User: The target is a DUF465 domain-containing protein from an Acidobacteriota bacterium.

Target sequence: MELADPEIRNILLDESDEFLGLVRQHAGFECRLEELAKMPAPTEEEWIEEIQLKKHKLVLKDQMATLIRDYRREKLAVTH

Starting antibody Fv, numbered sequentially along each chain: VH: EVKLVESGGDLVKPGGSLKLSCAASGFTFSKDTMSWVRQTPDKRLEWVATISKTGNEKYYPDSVKGRFTISRDNAKNTLYLQIDSLKSEDTAIYFCAREKLDDPNGYWGQGTSVTVSS VL: DIVMTQSPATLSVTPGDRVSLSCRASQTLSFLVHWYQQKSHESPRLLIKFASTSLSGIPSRFSGSGSGSDFTLSINSVEPEDVGVYYCQNTFTDFLTFGGGTKLEIK

In silico complex, binder last:
Amino acid sequence: MELADPEIRNILLDESDEFLGLVRQHAGFECRLEELAKMPAPTEEEWIEEIQLKKHKLVLKDQMATLIRDYRREKLAVTH
Amino acid sequence: EVKLVESGGDLVKPGGSLKLSCAASGFTFSKDTMSWVRQTPDKRLEWVATISKTGNEKYYPDSVKGRFTISRDNAKNTLYLQIDSLKSEDTAIYFCAREKLDDPNGYWGQGTSVTVSS
Amino acid sequence: DIVMTQSPATLSVTPGDRVSLSCRASQTLSFLVHWYQQKSHESPRLLIKFASTSLSGIPSRFSGSGSGSDFTLSINSVEPEDVGVYYCQNTFTDFLTFGGGTKLEIK
């Protein structure tokens, strides 16, 4: 039986320091993006920061997805 | 079975020192980040120290920084807390706790009581 | 500095009641919150990890919800054995800050 992504995420939250670190970093970027969105008159530097944080959030999401796929692949290799 | 057993709590005078121990079994101690948390008489929970798996990184709140030292001996499956320059505010039950939640039972030990009194 | 604010401080209920315990963080934490139960003369016990994931052996009447800065622990039918203090804890950083607790008692 193949594990679903939410099940693998819960396993990795418990077993992988790397995965937990990515989740914490992603949450930190979300916190900063919320602060930036509340600014009534952002500076050019703050506007650039918002764009960069959105890009970095996508990178973190891809890294998390890669760890999930690697875990699933490892489980399939053991069963074959 | 995961088991954490704290010891070394005692009655001490202000300015004194104690060393608390936590004996761990039933899990791979060296793969777990460990913490000390204390419960004060008013039932508040207060984090006082965290140590990384290898012991290379240690973290403390400002209230105890410079007075408390967390350490571990992975060969003996034992966590330590050296508490120096004790103050009445340090009176509490001290628990050790593991960070990893991959076991069906997340664990705190039973605690060891420290009383700081003249 | 992350502050975890729990409300109410005390909750008096009748067995069978459905109750909700509130935990609010001073900043967004995503789902990085744990819930603990402490019964009289016992160590705290982990009930819910990462906002909504139940531990094995925890009665199904306990559930967690929330994301961002507002988190809720729900008990869908309180039993007398649920008397105790409930704590939320942020796990967003290496600083493991706790809420002040909600005392659950039977009327």

Advisor: The structures and binding outcomes here are all predictions, with no affinity measurements behind them.

User: What happens on changing VH leucine 101 to asparagine?

Advisor: Predicted affinity is essentially unchanged, so the parent sequence stays. VH Leu101, in CDR-H3, only grazes target Asp14, and asparagine makes no lasting contact. Elsewhere, gains and losses may offset each other: VH Lys100 settles against target Asp14 and VL Thr93 gains a backbone hydrogen bond to target Arg24, while VL Thr91 loses a hydrogen bond to that arginine and VL Phe50 leaves target Leu20.

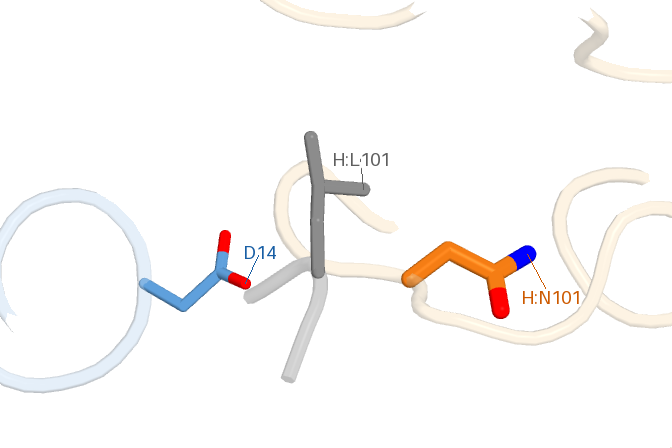
VH leucine 101 to asparagine near target Asp14, with the old side chain gray, the new one orange and the target's residues blue. Each close-up shows one of several predicted models, with close polar atoms joined by dashes; the text counts only contacts that most of the models share.

User: What about VL phenylalanine 31 to threonine?

Advisor: This mutant comes out behind in the prediction and is dropped. VL Phe31, in CDR-L1, rests against target Leu13 and Val23. With threonine there is no reliable model of the complex, but a small polar side chain probably covers this hydrophobic patch poorly.

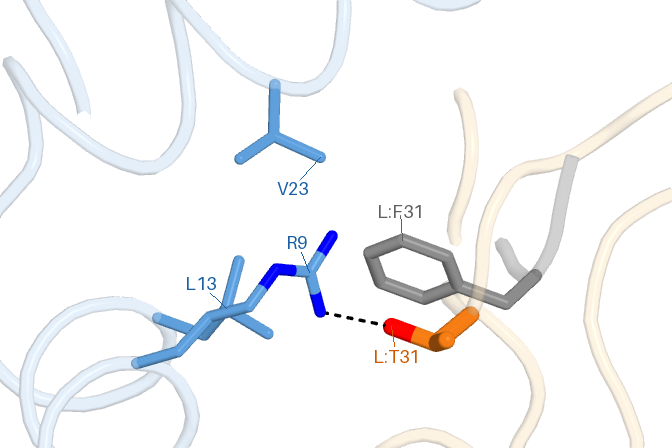
VL phenylalanine 31 to threonine, with target Arg9, Leu13 and Val23.

User: And VL leucine 29 to arginine?

Advisor: Predicted affinity decreases, so leucine stays. This CDR-L1 residue only brushes target Ala27, and the mutant's binding position is uncertain, so contacts do not explain the loss. A long, charged side chain might disturb the loop's shape.

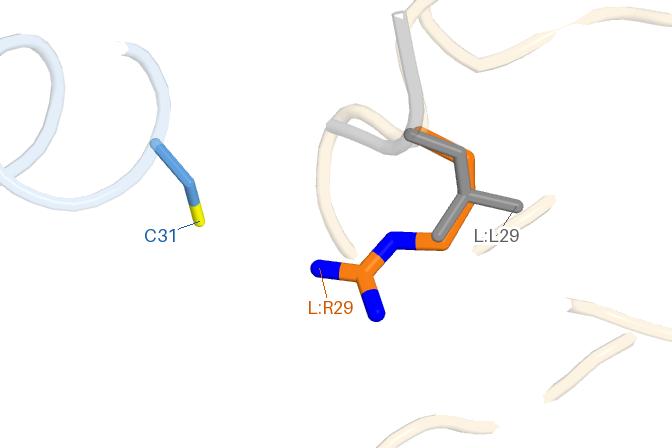
VL leucine 29 to arginine, with target Cys31.

User: How does VH lysine 100 to asparagine fare?

Advisor: It is predicted to destabilize the complex and is not kept. VH Lys100, in CDR-H3, lightly touches target Asp14 and Glu15. The mutant cannot be placed reliably, but removing a positive charge beside these acidic residues may cost electrostatic attraction.

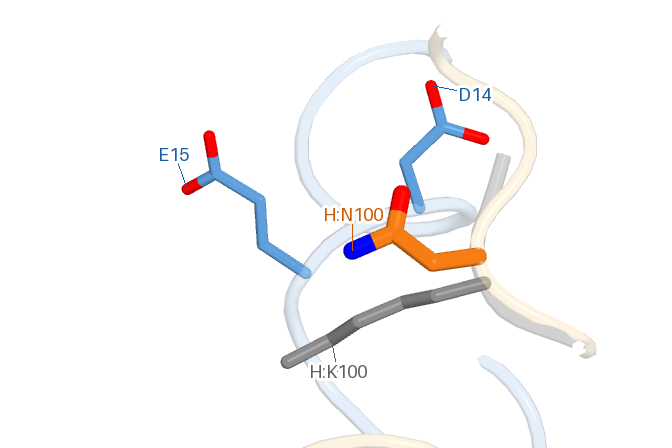
VH lysine 100 to asparagine, with target Asp14 and Glu15.

User: What does VL threonine 28 to isoleucine do?

Advisor: It comes out about level in the prediction, and the parent sequence stands. At this CDR-L1 position, isoleucine lies against target Cys31 and Glu34 just as threonine does, so extra hydrophobicity alone seems to add little. Elsewhere, VL Phe50 leaves target Leu20, and VL Thr91 loses a hydrogen bond to target Arg24.

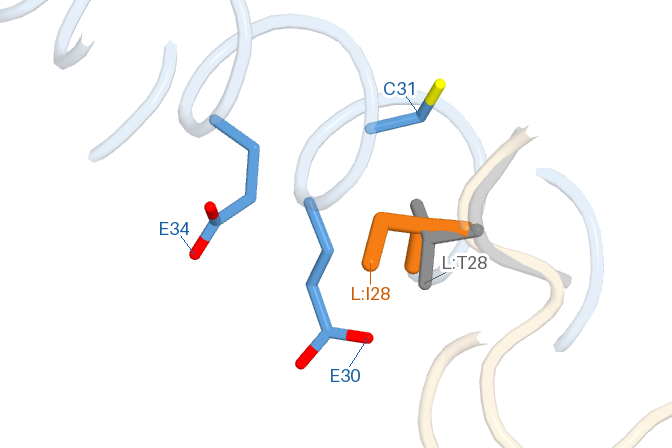
VL threonine 28 to isoleucine, with target Glu30, Cys31 and Glu34.

User: What about VL phenylalanine 50 to alanine?

Advisor: Predicted affinity decreases, and phenylalanine is retained. Its ring extends from CDR-L2 onto target Leu13 and Leu20. The mutant has no dependable bound structure, but alanine's methyl group is probably too short to reach those leucines.

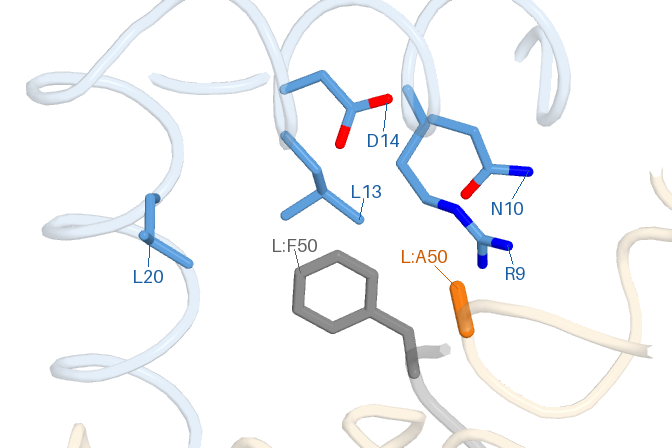
VL phenylalanine 50 to alanine, with target Arg9, Asn10, Leu13, Asp14 and Leu20.

User: And VL threonine 28 to phenylalanine?

Advisor: Predicted affinity increases, and this mutant becomes the parent sequence. VL Phe28 keeps threonine's contacts with target Cys31 and Glu34 and also reaches Glu30. Since isoleucine brings no gain, the benefit probably comes from the broad ring covering more of the helix. Even glutamates offer such packing surface, through their methylene groups.

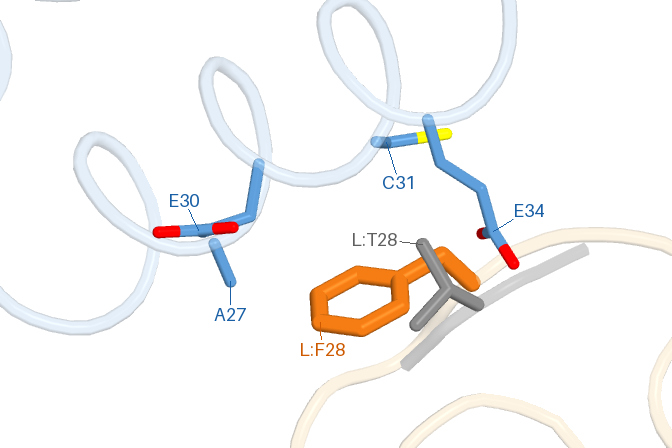
VL threonine 28 to phenylalanine, with target Ala27, Glu30, Cys31 and Glu34.

User: How does VL threonine 91 to phenylalanine fare?

Advisor: The replacement is predicted to stabilize the complex and joins VL Phe28 in the parent sequence. VL Thr91, in CDR-L3, makes both backbone and side-chain hydrogen bonds with target Arg24. Phenylalanine keeps the backbone bond and lies against target Leu20 and Arg24. That packing apparently outweighs the lost hydroxyl.

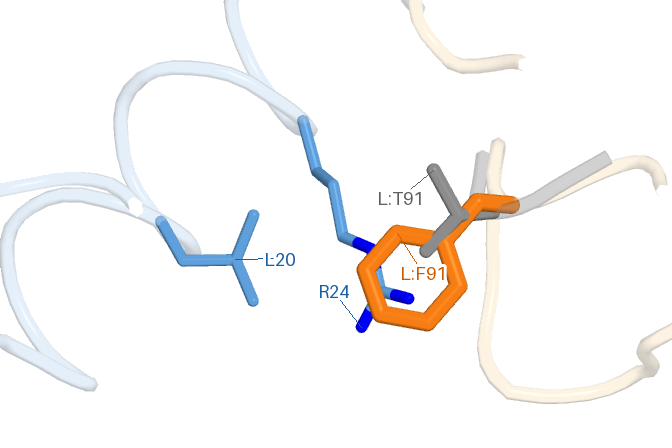
VL threonine 91 to phenylalanine, with target Leu20 and Arg24.

User: What does VL phenylalanine 92 to tryptophan do?

Advisor: It comes out behind in the prediction and is discarded. Both rings reach from CDR-L3 over target Ala27 and Gly28, and tryptophan adds a backbone hydrogen bond to target Arg24. VL Phe50 loses target Leu20, but that also happens in neutral mutants, so the contacts leave the decline unexplained.

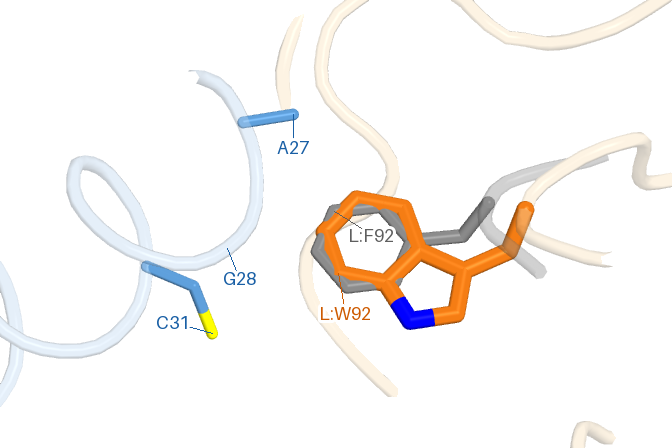
VL phenylalanine 92 to tryptophan, with target Ala27, Gly28 and Cys31.

User: What about combining VH glutamate 99 to arginine, VH aspartate 102 to serine and VL threonine 93 to serine?

Advisor: This mutant comes out ahead in the prediction, and all three replacements enter the parent sequence. In CDR-H3, VH Glu99 forms a salt bridge with target Arg24. VH Arg99 instead pairs with target Asp17 and leans on Leu20, although it sits near the like charge of Arg24. In the same loop, VH Asp102 has no stable contact, whereas serine skims target Asp14 and Glu15. VL Ser93, in CDR-L3, keeps threonine's backbone hydrogen bond to target Arg24, and VL Phe50 loses target Leu20. A less negative CDR-H3 may suit this acidic stretch of the target, but no single replacement can take the credit.

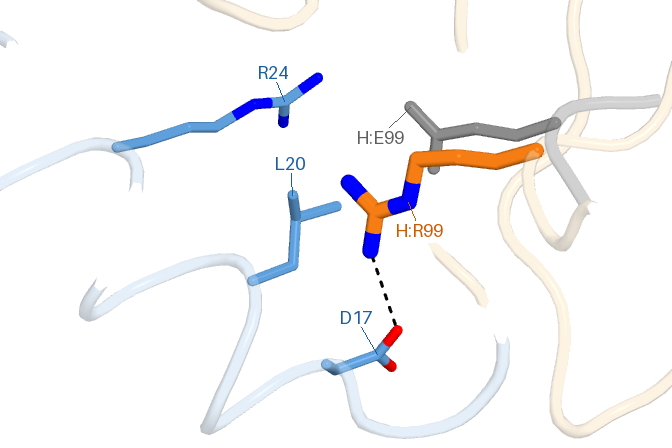
VH glutamate 99 to arginine, with target Asp17, Leu20 and Arg24.

User: And combining VH arginine 99 to histidine, VL leucine 32 to glutamine and VL leucine 96 to alanine?

Advisor: Predicted affinity decreases sharply, and none is kept. In the parent sequence, VH Arg99 engages target Asp17 and Leu20, VL Leu32 in CDR-L1 presses against target Arg24, and VL Leu96 in CDR-L3 just reaches that arginine. No trustworthy bound arrangement emerges for the mutant. Losing a salt bridge and nonpolar packing could both matter, but their effects cannot be separated here.

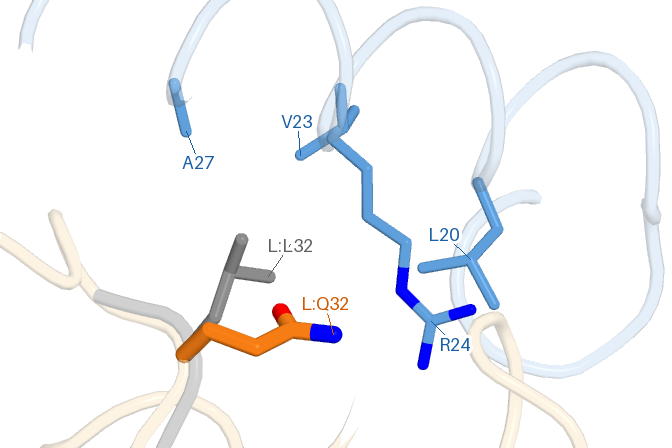
VL leucine 32 to glutamine, overlaid on the parent sequence's pose, with target Leu20, Val23, Arg24 and Ala27.

User: What happens with VL phenylalanine 50 to tyrosine?

Advisor: Predicted affinity holds about steady, so phenylalanine stays. Tyrosine preserves the contact with target Leu13 and adds a hydrogen bond to target Asp14, while VL Phe91 loses its packing against target Arg24. Together with the alanine result, this suggests that the ring matters and the hydroxyl brings no net gain.

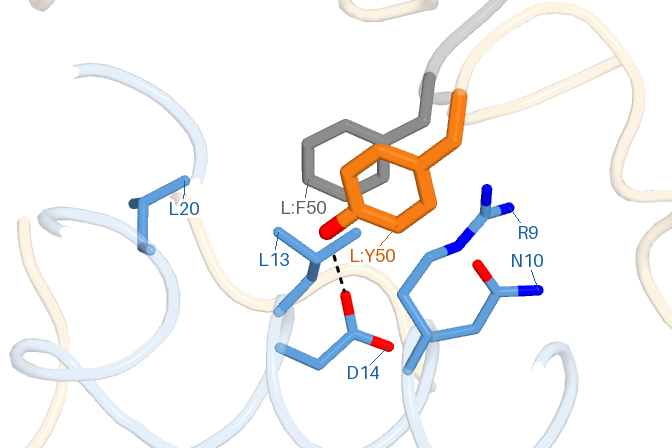
VL phenylalanine 50 to tyrosine, with target Arg9, Asn10, Leu13, Asp14 and Leu20.

User: How about VL phenylalanine 95 to leucine?

Advisor: The prediction is roughly a tie, leaving the parent sequence in place. Neither side chain at this CDR-L3 position contacts the target consistently, which probably explains the tolerance.

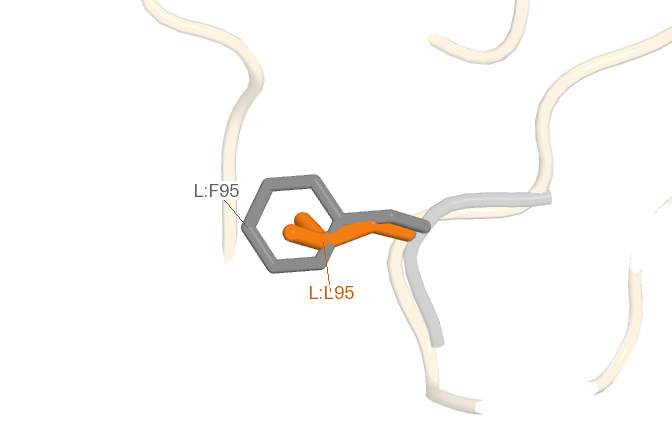
VL phenylalanine 95 to leucine, with no target residue close enough to draw.

User: What does VL leucine 32 to threonine do?

Advisor: It is predicted to destabilize the complex severely and is rejected. VL Leu32 rests against target Arg24, whereas the mutant has no well-defined placement. Threonine is probably too short and polar to support the arginine's aliphatic stem. This sensitivity suggests, without proving, that glutamine here contributes to the earlier triple mutant's decline.

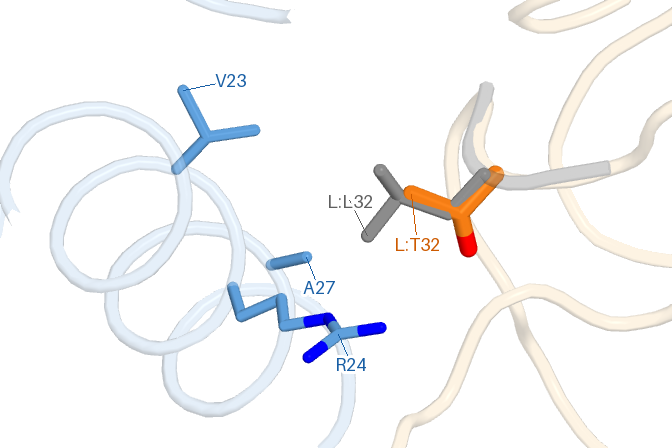
VL leucine 32 to threonine, overlaid on the parent sequence's pose, with target Val23, Arg24 and Ala27.

User: And VL alanine 51 to lysine?

Advisor: Predicted affinity hardly moves, so alanine remains. Neither residue at this CDR-L2 position keeps in contact with the target, and the added charge appears to find no partner there.

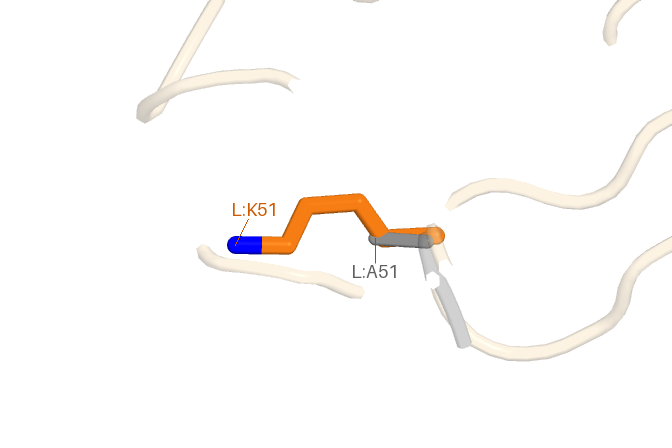
VL alanine 51 to lysine, with no target residue close enough to draw.

User: Which design is best overall, and what does this target want from a binder?

Advisor: The best carries VH Arg99 and Ser102 with VL Phe28, Phe91 and Ser93. It comes out far ahead of the starting design in the prediction, with a confidently modelled interface.

Its sequence: VH: EVKLVESGGDLVKPGGSLKLSCAASGFTFSKDTMSWVRQTPDKRLEWVATISKTGNEKYYPDSVKGRFTISRDNAKNTLYLQIDSLKSEDTAIYFCARRKLSDPNGYWGQGTSVTVSS VL: DIVMTQSPATLSVTPGDRVSLSCRASQFLSFLVHWYQQKSHESPRLLIKFASTSLSGIPSRFSGSGSGSDFTLSINSVEPEDVGVYYCQNFFSDFLTFGGGTKLEIK

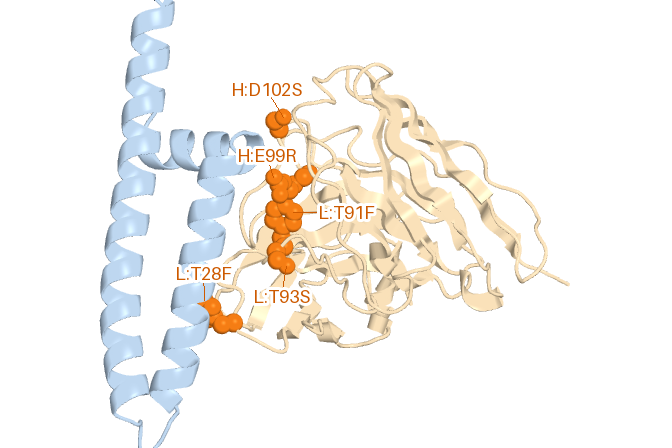
The final complex, with the target pale blue, the binder pale orange and side chains that differ from the start as orange spheres.

The predictions favor aromatic and other nonpolar side chains along the target's helical surface. VL Phe28 covers target Glu30, Cys31 and Glu34, VL Phe31 meets target Leu13 and Val23, and VL Phe92 lies over target Ala27 and Gly28. Either phenylalanine or tyrosine serves at VL 50, against target Leu13. Target Arg24 is a hub, held by packing from VL Leu32 and Phe91, backbone hydrogen bonds with VL Phe91 and Ser93, and a salt bridge with VL Asp94.

Near the target's acidic stretch, the predictions favor positive side chains: VH Lys53 and Arg99 at target Asp17, VH Lys100 at target Glu15, and VL framework Lys49 at target Asp14. Of these, only VH Lys100 is tested alone.

They disfavor small residues at VL 31 and 50, polar residues at VL 32, arginine at VL 29, tryptophan at VL 92 and asparagine at VH 100. The replacements tried at VH 101, VL 51 and VL 95, where there is little or no target contact, bring no predicted gain.